Engineer: A phenylalanine in a loop lies amid the site on our target, ribosomal RNA large subunit methyltransferase H from Bacillota.

The target sequence is: MMHVHLIYVGEFSANYFAGAQSEYEKRLSGFAKVVSHPIKESPLPEKPAGGAIALALEKEATQILDVLGKLSACYKMSLCIEGRELSSLGLAQLMEDLPHQGYSSVAFAIGSSYGLSDRVVSACDRQLSFSKMTFPHQLMRVILTEQIYRAFSINAGRAYHK

The starting minibinder, 82 residues long, is: GLEGAFEEFQERMRAILEEMRELAQDPDSEVPEVFGKLIDLLELNQEFSAVLDAGGPSDELKAAFRAFTAEMSREVEEILTQ

Structure prediction before any mutation:
Amino acid sequence: MMHVHLIYVGEFSANYFAGAQSEYEKRLSGFAKVVSHPIKESPLPEKPAGGAIALALEKEATQILDVLGKLSACYKMSLCIEGRELSSLGLAQLMEDLPHQGYSSVAFAIGSSYGLSDRVVSACDRQLSFSKMTFPHQLMRVILTEQIYRAFSINAGRAYHK
Amino acid sequence: GLEGAFEEFQERMRAILEEMRELAQDPDSEVPEVFGKLIDLLELNQEFSAVLDAGGPSDELKAAFRAFTAEMSREVEEILTQ
């Protein structure tokens, strides 16, 4: 069974997002072992200076890289607006190929509303995007989890059609 | 043309957004019903983005697409955080 690592910065501030996340994690658990790695968000004032943002991102990066560095046989993806867009079918194909490429796990890193440090992005195998539509990072976490569930569902259906 | 396809895309996006709004306001709706509409918006946006890239759009049309996309994202956020 594939292990799916969700590495995310911050906590849900809206009960709806937390409830939605729980619903999709439950659905995903039928296909994969889901492991959550919460990262403490570095507090920033409203409209922070660029230097403060960089420091916050670097503190978060240290924690994220510590998690990633402990994972063996793991394909690592960062969720970035600048990433290559993948359709649900594209993600399903990527996920199906991973075991054949020697991976037993996959990790998805999701930054704060200010994104991810370049160090984290450079440590990942791929930058991933689902759409040109942009959302708060909390909602992007739920969307990611739904898309992973959908990818496994597609692959289960594809095996049926063969 | 490409401009006509963009207008049709906008109409379809707005229709889905209103369905999403109605579901989100219904206390009996389930999470997958609401998120299903959100995913429909993401997929339609991605499909049109591919059409746009293939069609060689003007800078004006690219800007209109980005502005519309940003508008849709804000409305989705408003719906889910009310």

How do they meet?

Analyst: The binder's second and third helices cover that residue, target Phe135, along with its loop and the neighboring helices. All structures and binding effects here are predicted by computation, and none is measured experimentally.

Engineer: Binder Glu77, in helix 3, rests against target Pro136. What does Glu77 to Asp do?

Analyst: That design ranks lower, so Glu stays. Asp still reaches Pro136, and binder Ile39 picks up target Gln147. The shorter side chain may cover the proline ring less well, but the contacts show no clear cause.

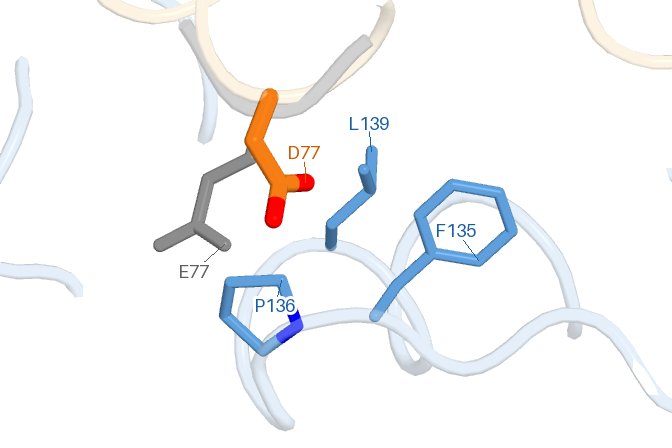
Binder Glu77 to Asp, with the old side chain gray, the new one orange, and target Phe135, Pro136 and Leu139 blue. Each close-up shows one of several predicted models, with close polar atoms joined by dashes; the text follows the consensus of the predictions, so the two can differ.

Engineer: In the same helix, Thr69 touches target Met133. What about Thr69 to Asn?

Analyst: Predicted affinity increases, and this becomes the working design. Asn keeps the Met133 contact. Elsewhere, binder Glu43 forms a salt bridge with target Arg150, and binder Asp40 and Phe65 meet target Lys162 and Lys132, respectively, while binder Leu42 leaves target Ser131. The benefit may come from a small shift in how the helices sit.

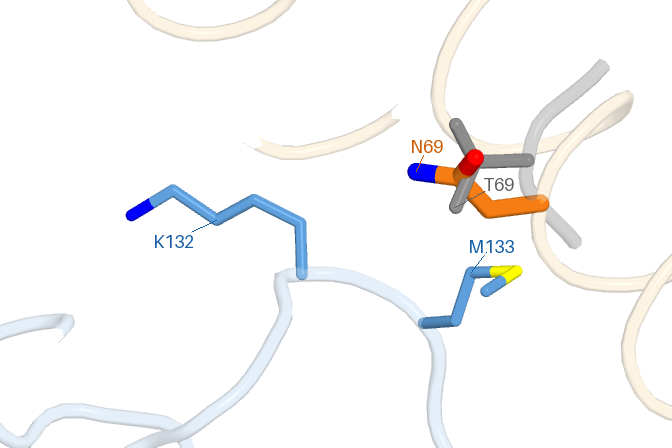
Binder Thr69 to Asn beside target Lys132 and Met133.

Engineer: Take Arg14 to Tyr, Leu42 to Ile and Asn45 to Asp together. Arg14, in helix 1, has no lasting target contact. In helix 2, Leu42 touches target Met133, Phe135 and Ile143, and Asn45 touches Met133.

Analyst: The combination ranks higher, and all three enter the working design. Tyr14 stays off the target, Ile42 trades Met133 for target Ser131, and Asp45 keeps Met133. Binder Gln46 gains target Glu85 and binder Asn69 gains target Lys132, though the new Asp40 and Glu43 contacts disappear. Isoleucine's branching may suit the loop, but this design alone cannot apportion the credit.

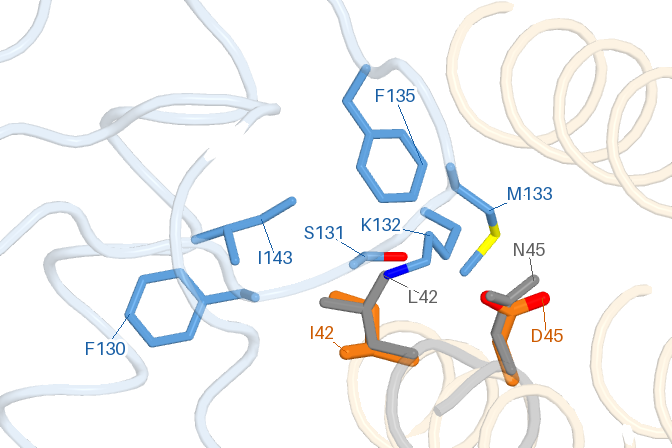
Binder Leu42 to Ile and Asn45 to Asp near target Ser131, Met133, Phe135 and Ile143.

Engineer: Phe35, in helix 2, sits among target Tyr16, Ala20, Tyr24, Leu139 and Val142. How does Phe35 to Leu fare?

Analyst: It is predicted to diminish binding. Of those five partners, leucine retains only Tyr24. This hydrophobic pocket probably needs the reach and broad face of the aromatic ring.

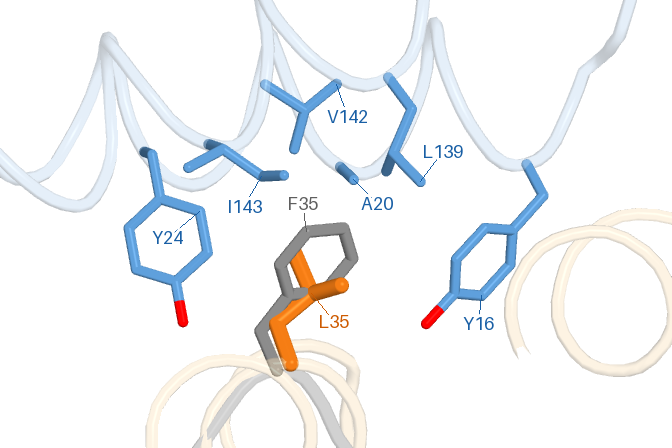
Binder Phe35 to Leu among target Tyr16, Ala20, Tyr24, Leu139 and Val142.

Engineer: And Asp45 to Glu, where the binder's aspartate lies against target Met133?

Analyst: Predicted affinity decreases. Glu keeps Met133, touches target Lys132, and hydrogen bonds to that residue's backbone and to target Ser131. However, its extra length also brings its negative charge near target Glu85. That repulsion may outweigh the added bonds.

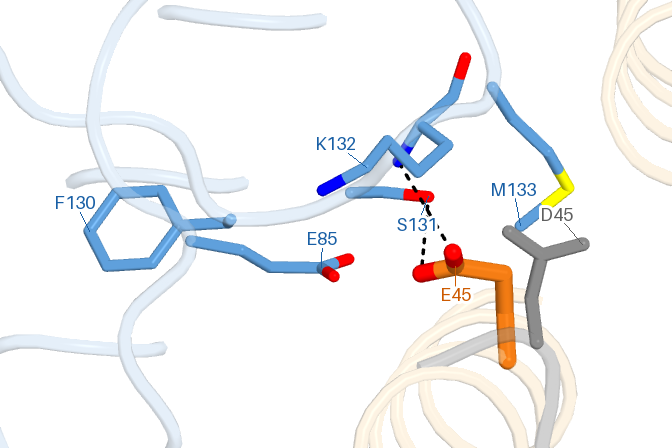
Binder Asp45 to Glu with target Glu85, Ser131, Lys132 and Met133.

Engineer: Binder Ile42 now contacts target Ser131, Phe135 and Ile143. What happens with Ile42 to Leu, the starting residue?

Analyst: The reversal ranks lower. Leu regains target Met133 but gives up Ser131, and binder Gln46 loses target Glu85. This isolates one of the three earlier mutations: with the other two present, Ile is preferred. Since Ile and Leu are the same size, shape is the likely reason.

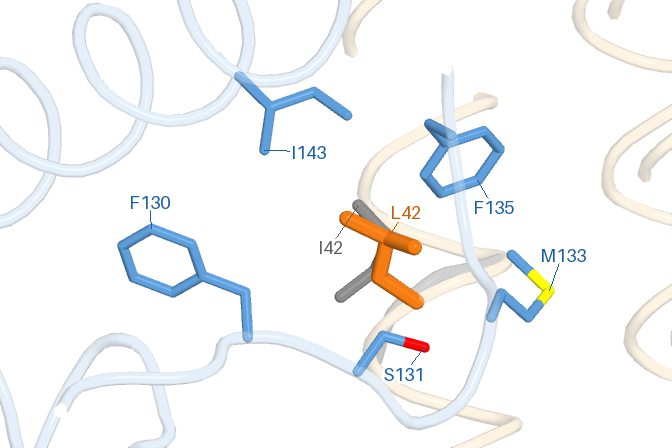
Binder Ile42 to Leu near target Ser131, Met133, Phe135 and Ile143.

Engineer: Further along helix 2, Ser49 only grazes target Glu85 and Lys132. What comes of Ser49 to Ala?

Analyst: The mutation is predicted to diminish binding. Ala makes equally faint contact, and binder Gln46 again parts from Glu85. A hydroxyl may suit this charged edge better than a methyl group, though the contacts offer little evidence.

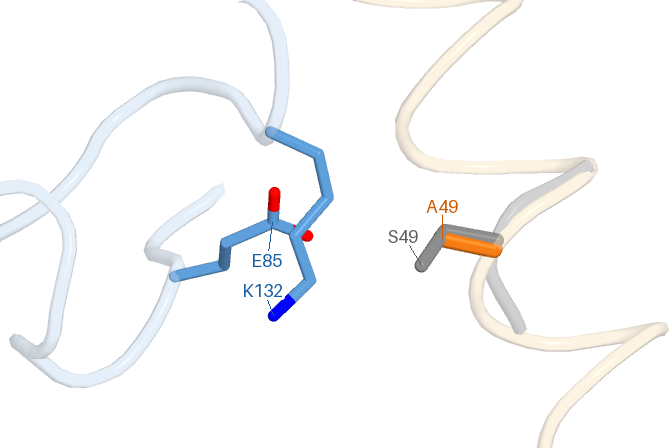
Binder Ser49 to Ala beside target Glu85 and Lys132.

Engineer: Consider Glu30 to Lys, Val34 to Leu and Leu80 to Met. Glu30 is in a binder loop with no regular target partner, Val34 in helix 2 skims target Tyr16, and Leu80 in helix 3 lies against target Tyr16, Phe17 and Leu139.

Analyst: Predicted affinity decreases sharply. Lys30 finds no partner, Leu34 settles against Tyr16, and Met80 loses Phe17. Binder Ile42 and Gln46 also lose target Ser131 and Glu85, respectively. Altered packing around the two aromatic rings could be responsible, but no single mutation can be blamed.

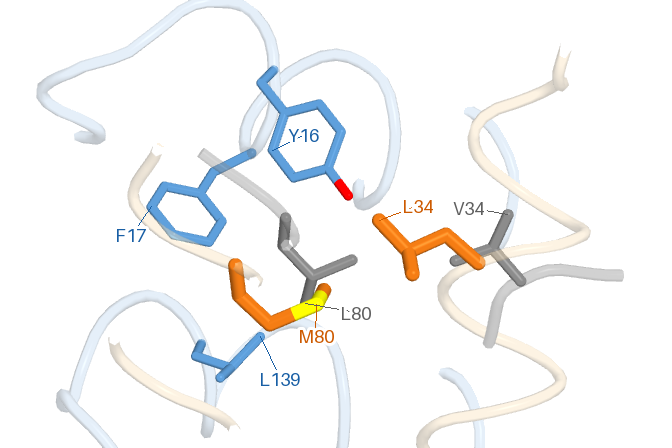
Binder Leu80 to Met and Val34 to Leu with target Tyr16, Phe17 and Leu139.

Engineer: Binder Asn69 touches target Lys132 and Met133. How about Asn69 to Ile?

Analyst: That ranks far lower. Ile holds both contacts, but binder Asp45 exchanges Met133 for hydrogen bonds to target Ser131 and the Lys132 backbone, and binder Gln46 loses target Glu85. A branched, nonpolar side chain here may change how the binder sits on the loop.

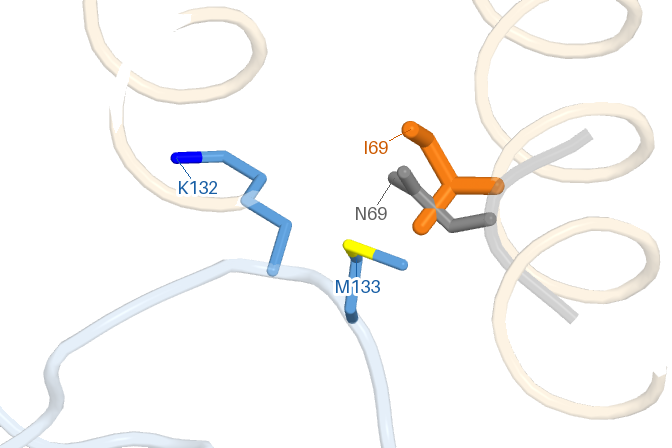
Binder Asn69 to Ile next to target Lys132 and Met133.

Engineer: What of Ile42 to Ala, Ser49 to Asp and Leu80 to Val together? Ile42 meets target Ser131, Phe135 and Ile143, Ser49 brushes target Glu85 and Lys132, and Leu80 meets target Tyr16, Phe17 and Leu139.

Analyst: They are predicted to diminish binding greatly. The binder cannot be placed reliably, so its new contacts are unknown. Shrinking two hydrophobic side chains while adding an acid near Glu85 could plausibly do this, but that is inference from chemistry alone.

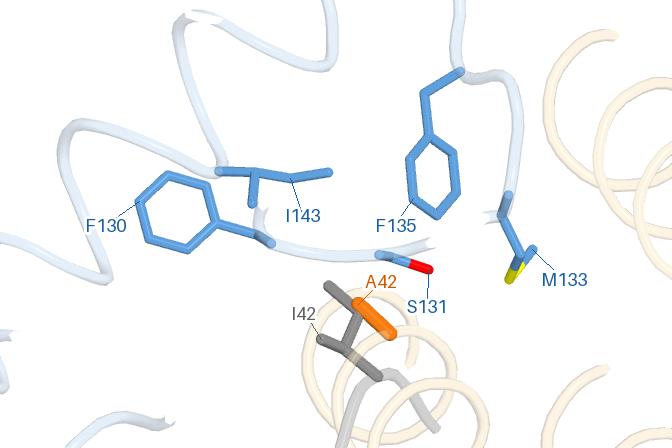
Binder Ile42 to Ala with target Ser131, Met133, Phe135 and Ile143.

Engineer: Binder Val34 makes only glancing contact with target Tyr16. What does Val34 to Pro do?

Analyst: Predicted affinity decreases steeply. Pro has no persistent target contact, while binder Val31 and Pro32 gain target Gly19 and Tyr24, respectively. Proline lacks the backbone hydrogen used in helical bonding, so it may distort the start of helix 2, right beside binder Phe35.

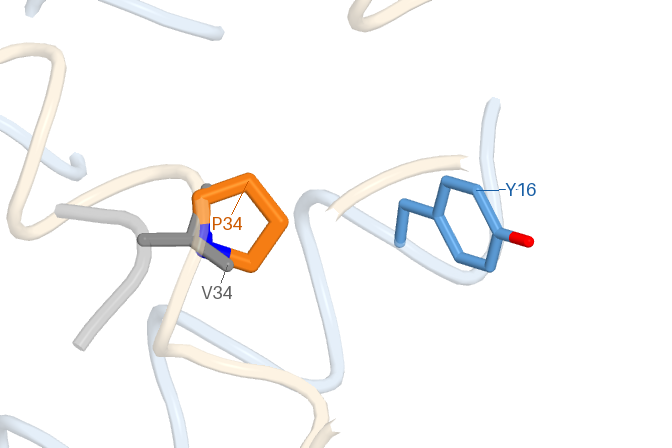
Binder Val34 to Pro near target Tyr16.

Engineer: Another design combines Ile42 to Val, Phe65 to Glu and Leu80 to Lys. Phe65, in helix 3, leans on target Lys132, while Ile42 and Leu80 have their usual partners around target Phe135 and Tyr16. Where does it rank?

Analyst: Far lower than the working design. Val42 touches only target Phe130 and Phe135, Glu65 scarcely reaches Lys132, and Lys80 keeps just target Leu139. Replacing hydrophobic packing with charges is probably costly, although the three effects cannot be separated.

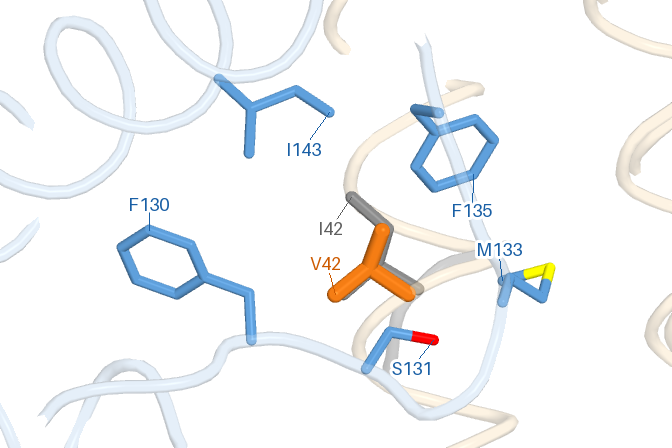
Binder Ile42 to Val among target Phe130, Ser131, Phe135 and Ile143.

Engineer: Leu38, in helix 2, presses against target Phe135 and Ile143. What follows from Leu38 to Ala?

Analyst: A large decrease in predicted affinity. Ala reaches neither residue, which likely leaves a gap in the hydrophobic center of the interface. The salt bridge from binder Glu43 to target Arg150 returns but evidently does not compensate.

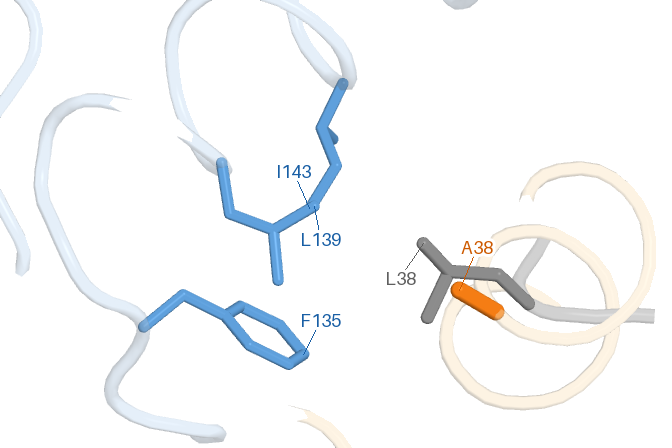
Binder Leu38 to Ala with target Phe135, Leu139 and Ile143.

Engineer: And Asn69 to Ser, given that the binder's asparagine contacts target Lys132 and Met133?

Analyst: Serine ranks lower. It loses Lys132 and hardly meets Met133, while binder Ile42 and Gln46 slip off target Ser131 and Glu85. With Thr, Ile and Ser all behind Asn, this position seems to favor a polar side chain with enough reach and no branch next to the backbone.

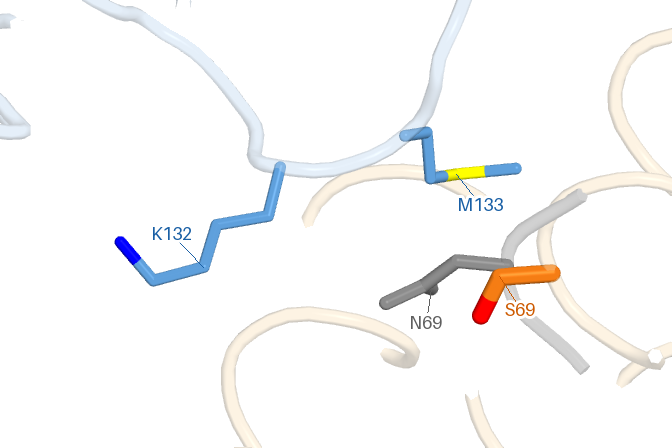
Binder Asn69 to Ser beside target Lys132 and Met133.

Engineer: Ala15, in helix 1, has no consistent contact with the target. What about Ala15 to Ser?

Analyst: Predicted affinity is essentially unchanged, and the working design keeps Ala. Ser is also away from the interface, which probably explains the indifference, although binder Val31 gains target Tyr24.

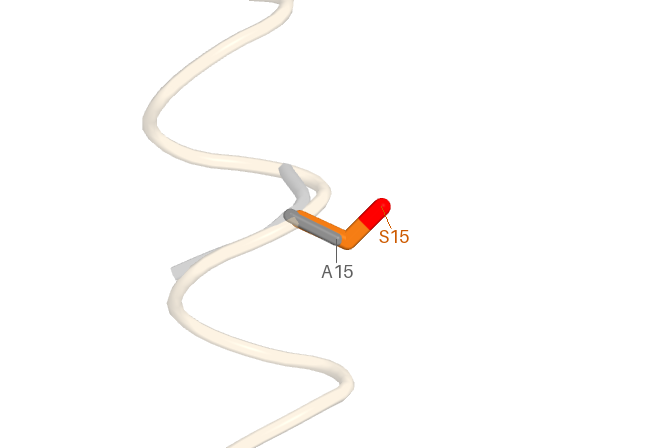
Binder Ala15 to Ser, with no target residue near enough to draw.

Engineer: Ser73, in helix 3, hydrogen bonds to the backbone of target Thr134 and touches target Phe135. How does Ser73 to Ala fare?

Analyst: It is predicted to boost binding and joins the working design. The hydrogen bond is gone, but Ala nestles against target Met133, Thr134 and Phe135. Alanine favors helices and has no hydroxyl to pull out of water, which may more than repay the lost bond.

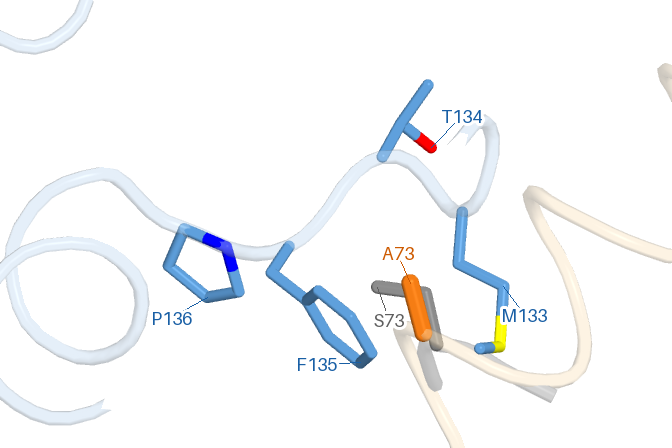
Binder Ser73 to Ala against target Met133, Thr134, Phe135 and Pro136.

Engineer: Which design is best overall?

Analyst: That one, carrying Arg14 to Tyr, Leu42 to Ile, Asn45 to Asp, Thr69 to Asn and Ser73 to Ala. It ranks far higher than the start, and its interface is predicted with confidence.

Its sequence is: GLEGAFEEFQERMYAILEEMRELAQDPDSEVPEVFGKLIDLIELDQEFSAVLDAGGPSDELKAAFRAFNAEMAREVEEILTQ

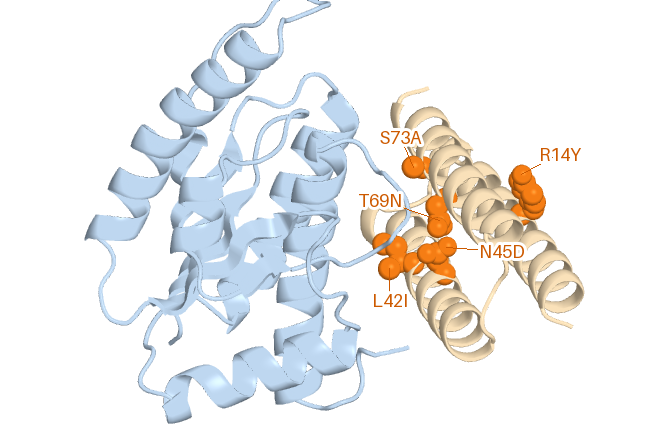
The whole final complex, with the target pale blue, the binder pale orange, and side chains that differ from the start as orange spheres.

Engineer: So what does this target want from a binder?

Analyst: The predictions favor a well-filled hydrophobic center. On the binder, that means aromatic Phe35 in the pocket by target Tyr24, and Leu38 and Ile42 over target Phe135 and Ile143. Binder Leu80 against target Tyr16 and Phe17 probably belongs too, though it changes only alongside other mutations.

Along the target's Met133 loop, they favor small, nonpolar Ala at binder position 73, Asn at 69, and Asp over the longer Glu at 45. At the edges, binder Ser49 and Glu77 are worth keeping. Binder Gln46 hydrogen bonds to the backbone of target Leu86 and Phe130, and many lower-ranking designs lose its contact with target Glu85.

They argue against shrinking the large hydrophobic side chains, putting proline at binder position 34, or bringing negative charge close to target Glu85. Extra hydrogen bonds and salt bridges appear in several lower-ranking designs, so they seem a poor trade for close packing.